Client: The target is a DUF2059 domain-containing protein from Chitinophaga.

Target sequence: MKKILFFFAFFLGVHAVQAQASKAPLQDLSGVTTSIMSKLSAKLGLTEVQQPKLTTLVTNFLTQKEQILPLQDTNPTAYTKKLASMQHGLFGAFKRILQADQYTALEALKPPANDVTNVLSKLFY

Starting minibinder: MITEEEIFEIILKPFREGKAAVISLEKNGKELTELFQPLADNEEEAREEIREAAEKIFKKYNQ

Computed backbone of the complex, before any changes:
């Protein structure tokens, strides 16, 4: 018997609470994305055309960054490579969307590597 | 209108070069840019992730 699918009937693992733990990151990403975009909009003077373009990119980047996080433990070389590739794509797209002075201002906003209080660290690191 | 298969190929090509895909798409008269890279490194597994991503992007831009 196919054991089944039984585990799915299993609510029993409510404490496994897998569903609830999975949902928290999504809410965190939305709040983090909002905070990042508020700061970028204010510091760079984003136009109404630029705001949704950057919001989509930041959302996609953070979602995928969260998905690769487990690789830090299981395959740190792959994690570093994938993060660098994603950052290259992100900042390349920013450079095409932003005016040159806005992009220079963005580069100047890069926090120190140990600054865990700056929300922009989530893009640069 | 871009098709799901076109999105699939746009993601697969940079994947083979070890790069994230950057895809510009239009929705409601506005251009937006999607960023995606599969988790898997081997192509057989990555194709499943790319198919799923292509379906999601296709639905997002055709609704």
């Amino acid at each position: 018997m196919k054991k089944i699918l039984f585990f799915f009937a299993f609510f029993l693992g409510v404490h496994a609470v897998q569903a609830q733990a999975s949902k928290a990151p999504l809410q965190d990403l939305s709040g983090v994305t909002t905070s990042i975009m508020s700061k970028l909009s204010a510091k760079l003077g984003l136009t109404e055309v630029q705001q949704p373009k950057l919001t989509t990119l930041v959302t996609n980047f953070l979602t995928q960054k969260e998905q690769i996080l487990p690789l830090q433990d299981t395959n740190p070389t792959a994690y570093t490579k994938k993060l660098a590739s994603m950052q290259h794509g992100l900042f390349g797209a920013f450079k095409r969307i932003l005016q040159a002075d806005q992009y220079t201002a963005l580069e100047a906003l890069k926090p120190p590597a140990n600054d865990v209080t700056n929300v922009l660290s989530k893009l640069f690191y | 209108m871009i098709t799901e298969e076109e999105i699939f190929e746009i993601i697969l090509k940079p994947f083979r070069e070890g790069k994230a895909a950057v895809i510009s798409l239009e929705k409601n008269g506005k251009e937006l840019t999607e960023l995606f890279q599969p988790l898997a490194d081997n192509e057989e597994e990555a194709r499943e992730e790319i198919r799923e991503a292509a379906e999601k992007i296709f639905k997002k831009y055709n609704q």

Consultant: All structures and binding outcomes here are computed predictions, unsupported by any experiment.

Client: What happens with Q37D+L39H, in a loop of the binder?

Consultant: Predicted affinity falls sharply against the starting design, our template. Binder Q37 hydrogen-bonds to target Q64 and S85, and binder L39 rests against target I68. With aspartate and histidine there, no reliable binding pose emerges, though neither mutation can be singled out.

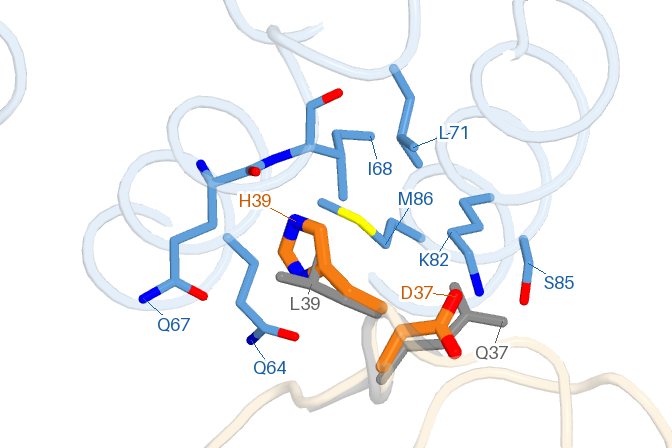
Q37D+L39H, with old side chains in gray, new ones in orange, and target residues including Q64, I68, K82 and S85 in blue. These views use one predicted model apiece and draw its polar contacts as dashes; the text goes by what most predictions agree on, which may be fewer bonds.

Client: And L39S alone?

Consultant: This candidate is far less likely to bind, by the model, and has no convincing pose. Besides covering target I68, the leucine makes a backbone hydrogen bond with target K82. Small, polar serine probably cannot supply the hydrophobic contact that steadies this loop.

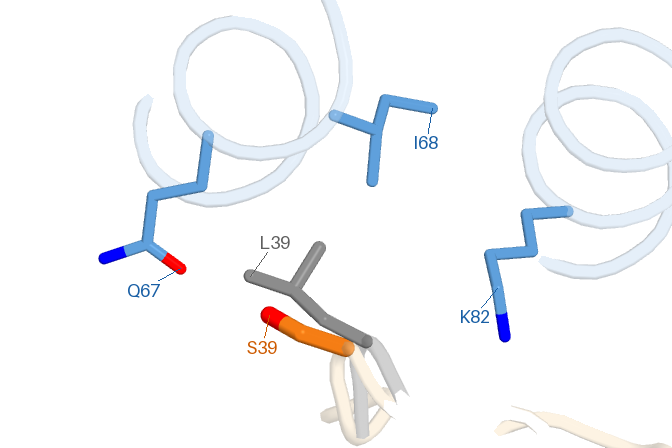
L39S beside target Q67, I68 and K82.

Client: How about K19R+L35G?

Consultant: Predicted affinity drops steeply. Binder K19 only grazes target S85, but L35, on the binder's second strand, nestles against target F61, G89 and L90. The candidate cannot be placed reliably. I suspect glycine, which removes that side chain and loosens strands, but arginine may contribute.

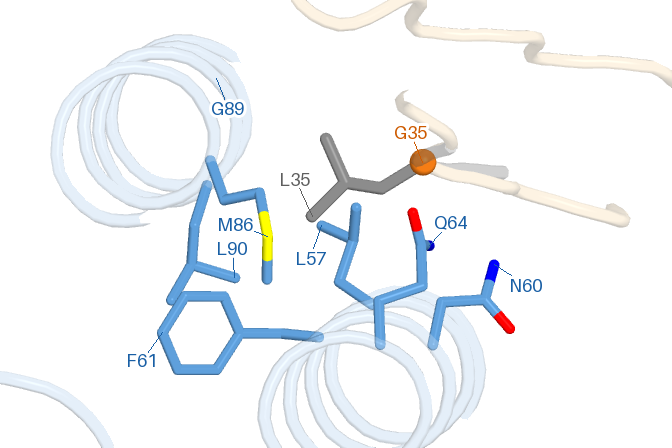
L35G among target F61, Q64, G89 and L90.

Client: What does L35A+P38G do?

Consultant: It makes binding much less likely, by the model, leaving no trustworthy pose. Alanine probably falls short of the patch around target F61. Binder P38 has a backbone hydrogen bond with target K82, which flexible glycine might hold less well. Either change could be responsible.

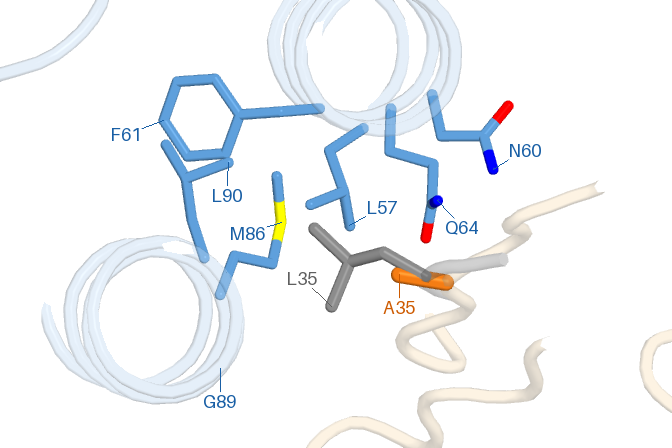
L35A facing target F61, M86, G89 and L90.

Client: What about A40S+F58L?

Consultant: Predicted affinity rises, and this candidate becomes the template. Binder loop position 40 skims target K82 before and after, while position 58, in the binder's second helix, has no lasting target contact either way. Binder L32 loses its packing against target P52 and K53, as does binder F36 against target Q64. The contacts don't explain the gain.

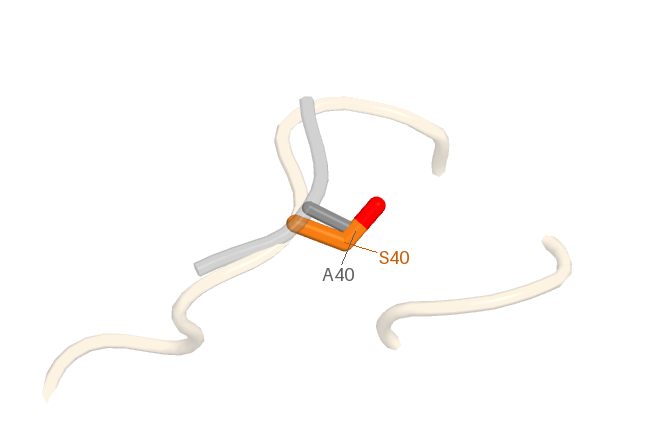
A40S, with no target residue near enough to draw.

Client: How does Q37N+K59E fare?

Consultant: There is a large fall in predicted affinity. In this template, binder Q37 hydrogen-bonds to target Q64 and S85 and lies against target K82 and M86, whereas binder K59 has no stable partner on the target. No dependable pose remains. Asparagine may be too short, although the charge reversal could also matter.

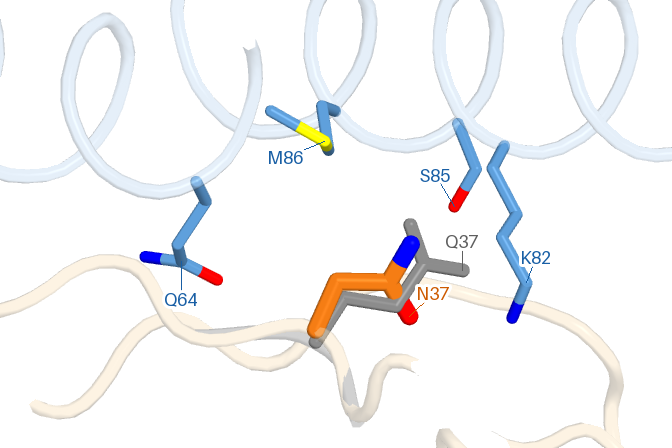
Q37N with target Q64, K82, S85 and M86.

Client: And Q37H by itself?

Consultant: By the model, binding becomes far less likely. Histidine keeps the backbone bond to target Q64 and the packing against target K82 and M86, but loses the hydrogen bond to target S85. Binder L35 also loses contact with target L90. The ring apparently cannot reproduce the geometry of glutamine's amide.

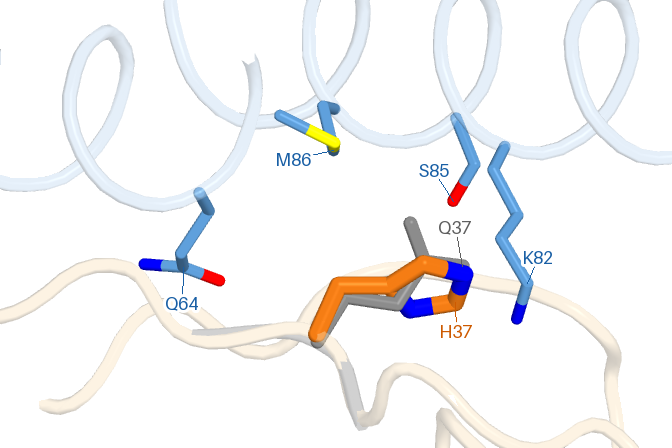
Q37H with target Q64, K82, S85 and M86.

Client: What comes of M1E, at the binder's N-terminus?

Consultant: Predicted affinity is about level, so the template keeps methionine. Neither residue engages the target steadily. Binder A20 picks up packing against target M86, without evident benefit.

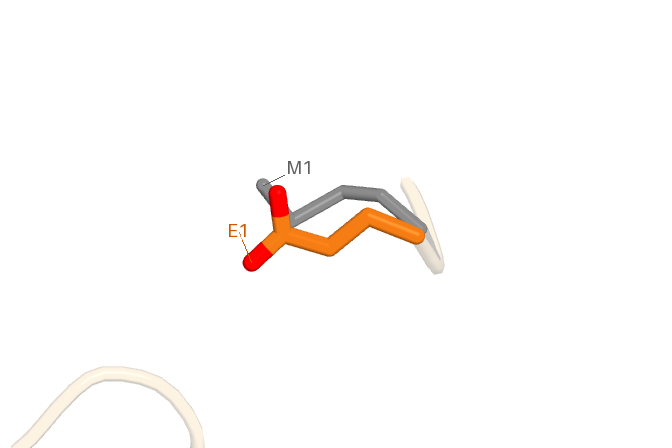
M1E, with no target residue close enough to show.

Client: What about K19Y, in a binder loop?

Consultant: Predicted affinity falls a long way. Lysine merely brushes target S85, yet tyrosine leaves no credible pose. That faint contact doesn't account for the loss; the loop may depend on lysine's charge or flexibility.

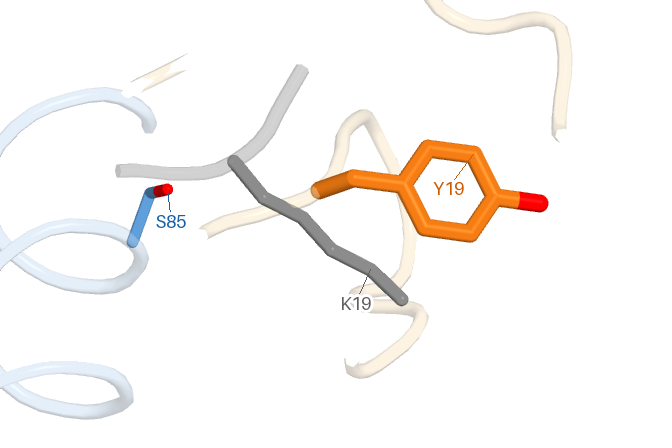
K19Y next to target S85.

Client: And K60R, in the binder's second helix?

Consultant: The candidate is about as likely to bind as the template, by the model, and is not carried forward. The positive charge is preserved, and neither side chain holds a contact with the target.

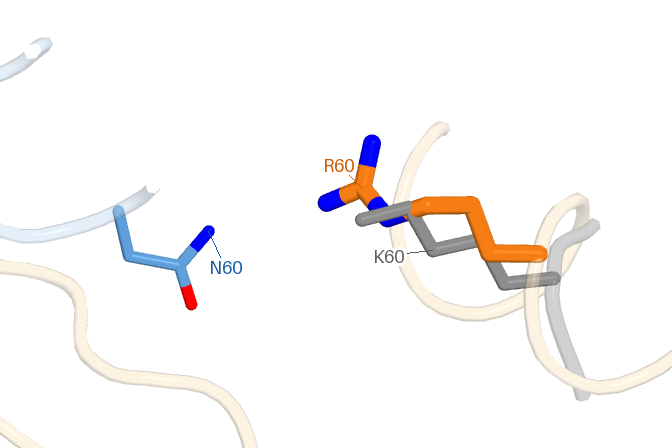
K60R with target N60.

Client: How does D41S turn out?

Consultant: Predicted affinity falls. Binder D41 forms a salt bridge with target K82, which neutral serine hardly reaches. Binder L39 also shifts from target I68 to Q67. The charge pair probably both attracts the target and positions the loop.

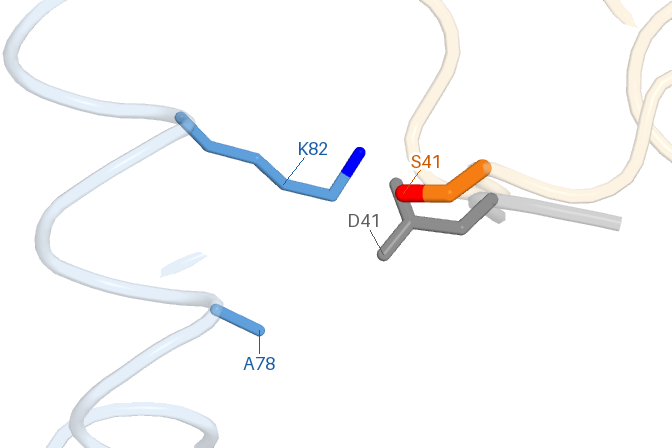
D41S near target A78 and K82.

Client: What of E34D+K60T?

Consultant: This pair is much less likely to bind, by the model. In the template, E34 on the binder's second strand only lightly meets target T56, L57 and N60, and binder K60 makes no steady contact. Those contacts don't explain why the pose becomes uncertain. Aspartate suits strands poorly and threonine suits helices poorly, so either might disturb the fold.

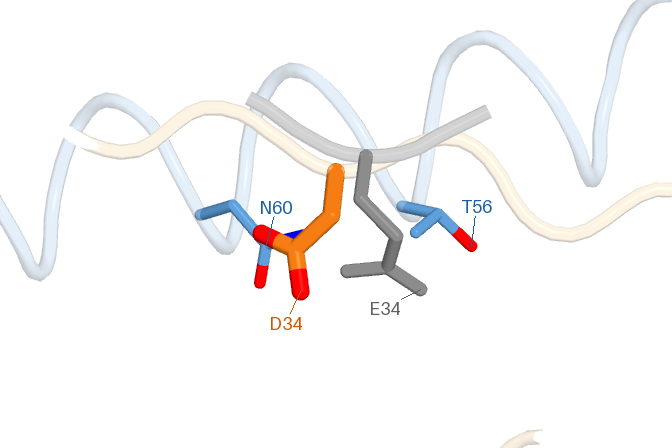
E34D beside target T56 and N60.

Client: What does Q37L give?

Consultant: A steep drop in predicted affinity, and no reliable pose. Leucine offers hydrophobic bulk but lacks the amide to bond with target S85. Together with the histidine result, this suggests the site needs glutamine's particular reach and polarity.

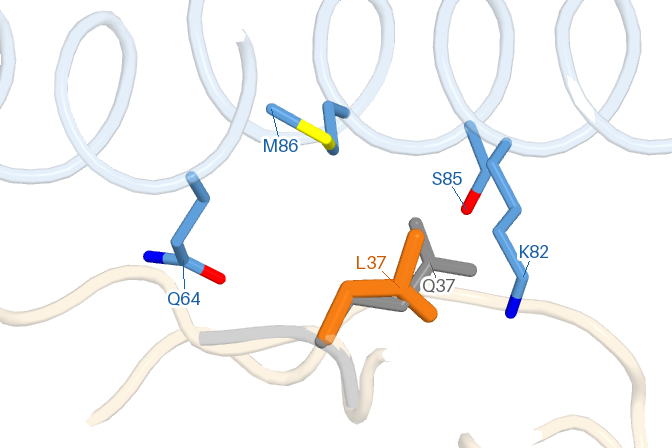
Q37L amid target Q64, K82, S85 and M86.

Client: And K19F+A20E?

Consultant: The modelled chance of binding falls greatly. Binder A20 makes a backbone hydrogen bond with target S85, which binder K19 just grazes, and the candidate finds no settled placement. Glutamate may crowd this close approach, but an aromatic at 19 is already costly alone in K19Y.

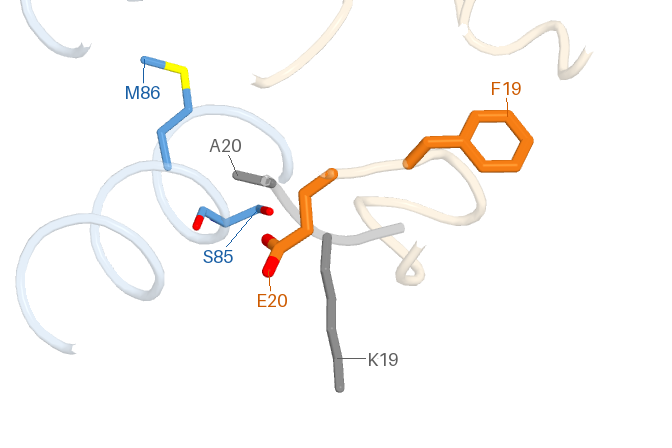
K19F+A20E by target S85 and M86.

Client: What happens with T33I, on the binder's second strand?

Consultant: Predicted affinity rises sharply, making this the template, with A40S+F58L retained. Threonine packs against only target L57, while isoleucine also reaches target K53 and I97. It keeps the branched shape that favors strands and replaces a hydroxyl with hydrocarbon, which probably suits those two hydrophobic residues and the lysine's aliphatic stem.

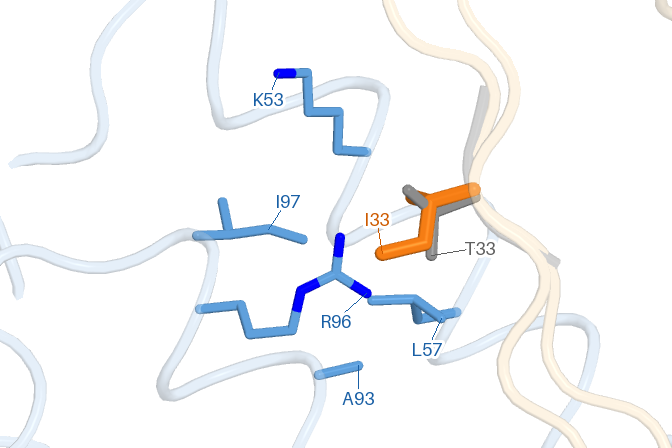
T33I among target K53, L57, A93, R96 and I97.

Client: How does L39H do alone?

Consultant: It is less likely to bind than the new template, by the model. The backbone bond with target K82 survives, but the packing against target I68 goes. As with serine, a more polar residue seems a poor partner for that isoleucine.

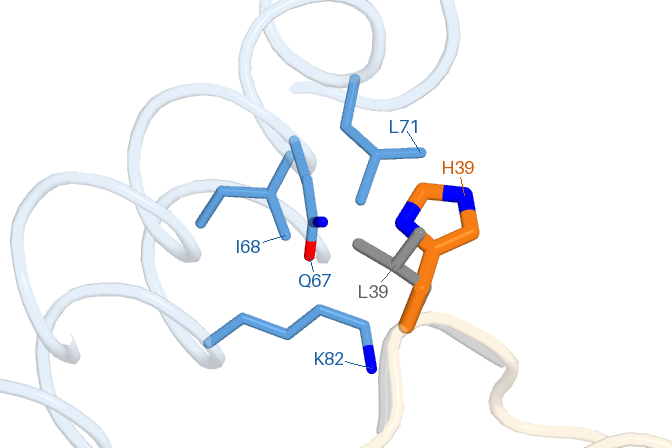
L39H beside target Q67, I68, L71 and K82.

Client: What about P38R+D41L?

Consultant: Predicted affinity falls heavily, and the pose is unresolved. Both original residues hold target K82, proline through its backbone and aspartate through a salt bridge. Removing the acid while adding a positive charge plausibly makes the loop unwelcoming to that lysine, though each mutation's share is unknown.

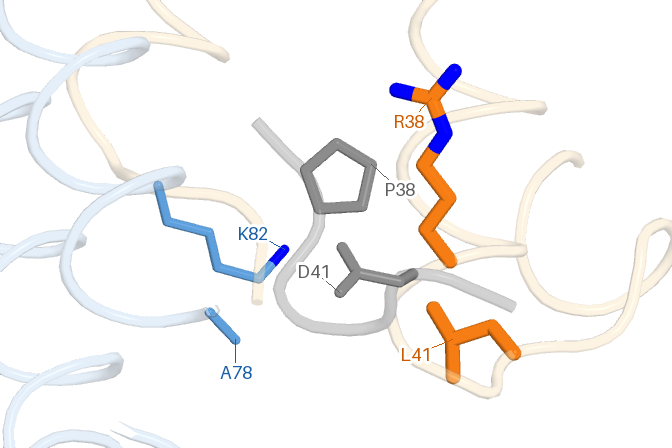
P38R+D41L near target A78 and K82.

Client: And P38V+L39E?

Consultant: Binding is far less likely, by the model. Both positions keep their backbone bonds to target K82, but glutamate lacks leucine's contact with target I68. Those bonds seem insufficient by themselves; the lost packing, the loss of proline's rigidity, or both may be the cause.

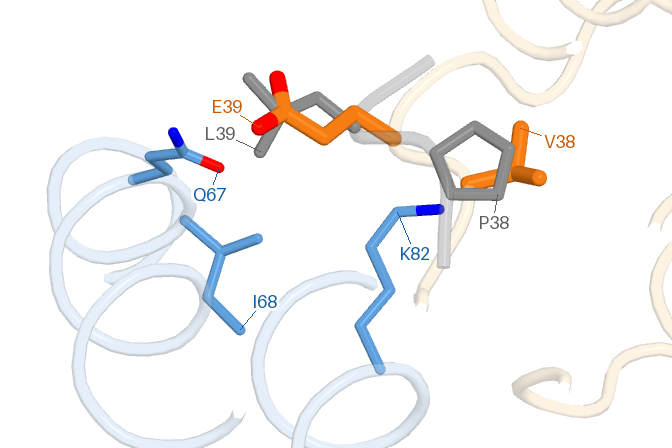
P38V+L39E with target Q67, I68 and K82.

Client: How does V22A+L35F come out?

Consultant: Predicted affinity falls by a wide margin. V22, on the binder's first strand, covers target G89 and A93. Binder L35 fits against target F61, M86, G89 and L90, with backbone bonds to target N60 and Q64. The candidate has no convincing pose: alanine may leave a gap, and phenylalanine may be too bulky.

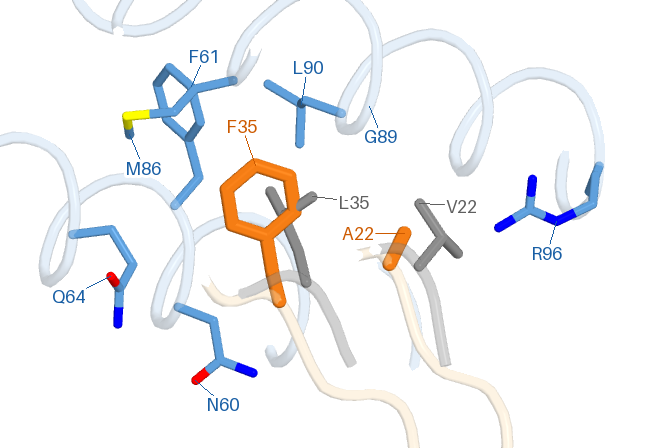
V22A+L35F with target residues including F61, M86, G89 and L90.

Client: Which design is best overall?

Consultant: The template carrying T33I+A40S+F58L, whose predicted affinity is far above the starting design's.

Its sequence: MITEEEIFEIILKPFREGKAAVISLEKNGKELIELFQPLSDNEEEAREEIREAAEKILKKYNQ

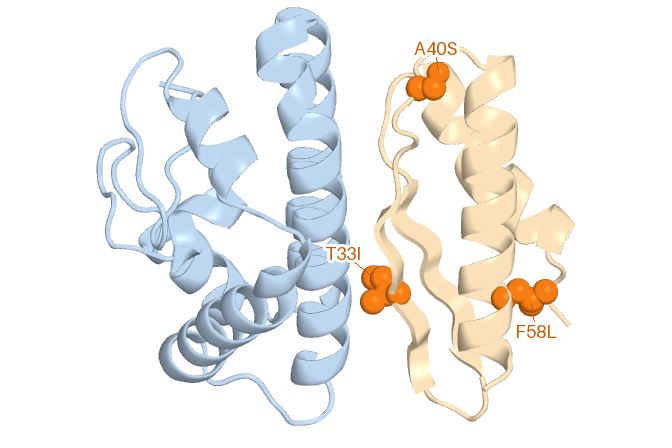
The whole final complex, with the target pale blue, the binder pale orange and side chains that differ from the start as orange spheres.

Client: So what does this target want from a binder?

Consultant: The predictions favor aliphatic side chains on strands laid against the target's helices. Binder I33 meets target K53, L57 and I97, and is the clearest single gain. Binder L35 fills the patch around target F61 and L90, and binder V22 covers target G89 and A93, though these two are only altered in paired mutations.

In the binder's following loop, they favor glutamine at 37 for target S85, leucine at 39 for target I68, and an acid at 41 for target K82, which also bonds with the backbone at binder P38 and L39. The modelled interface adds salt bridges from binder E31 to target K53 and R96, and backbone bonds from binder G18 and A20 to target S85.

On the binder, the predictions argue against replacing Q37, making 39 polar, neutralizing 41 or putting an aromatic at 19. With less certainty, they also disfavor resizing L35 or giving up the proline at 38.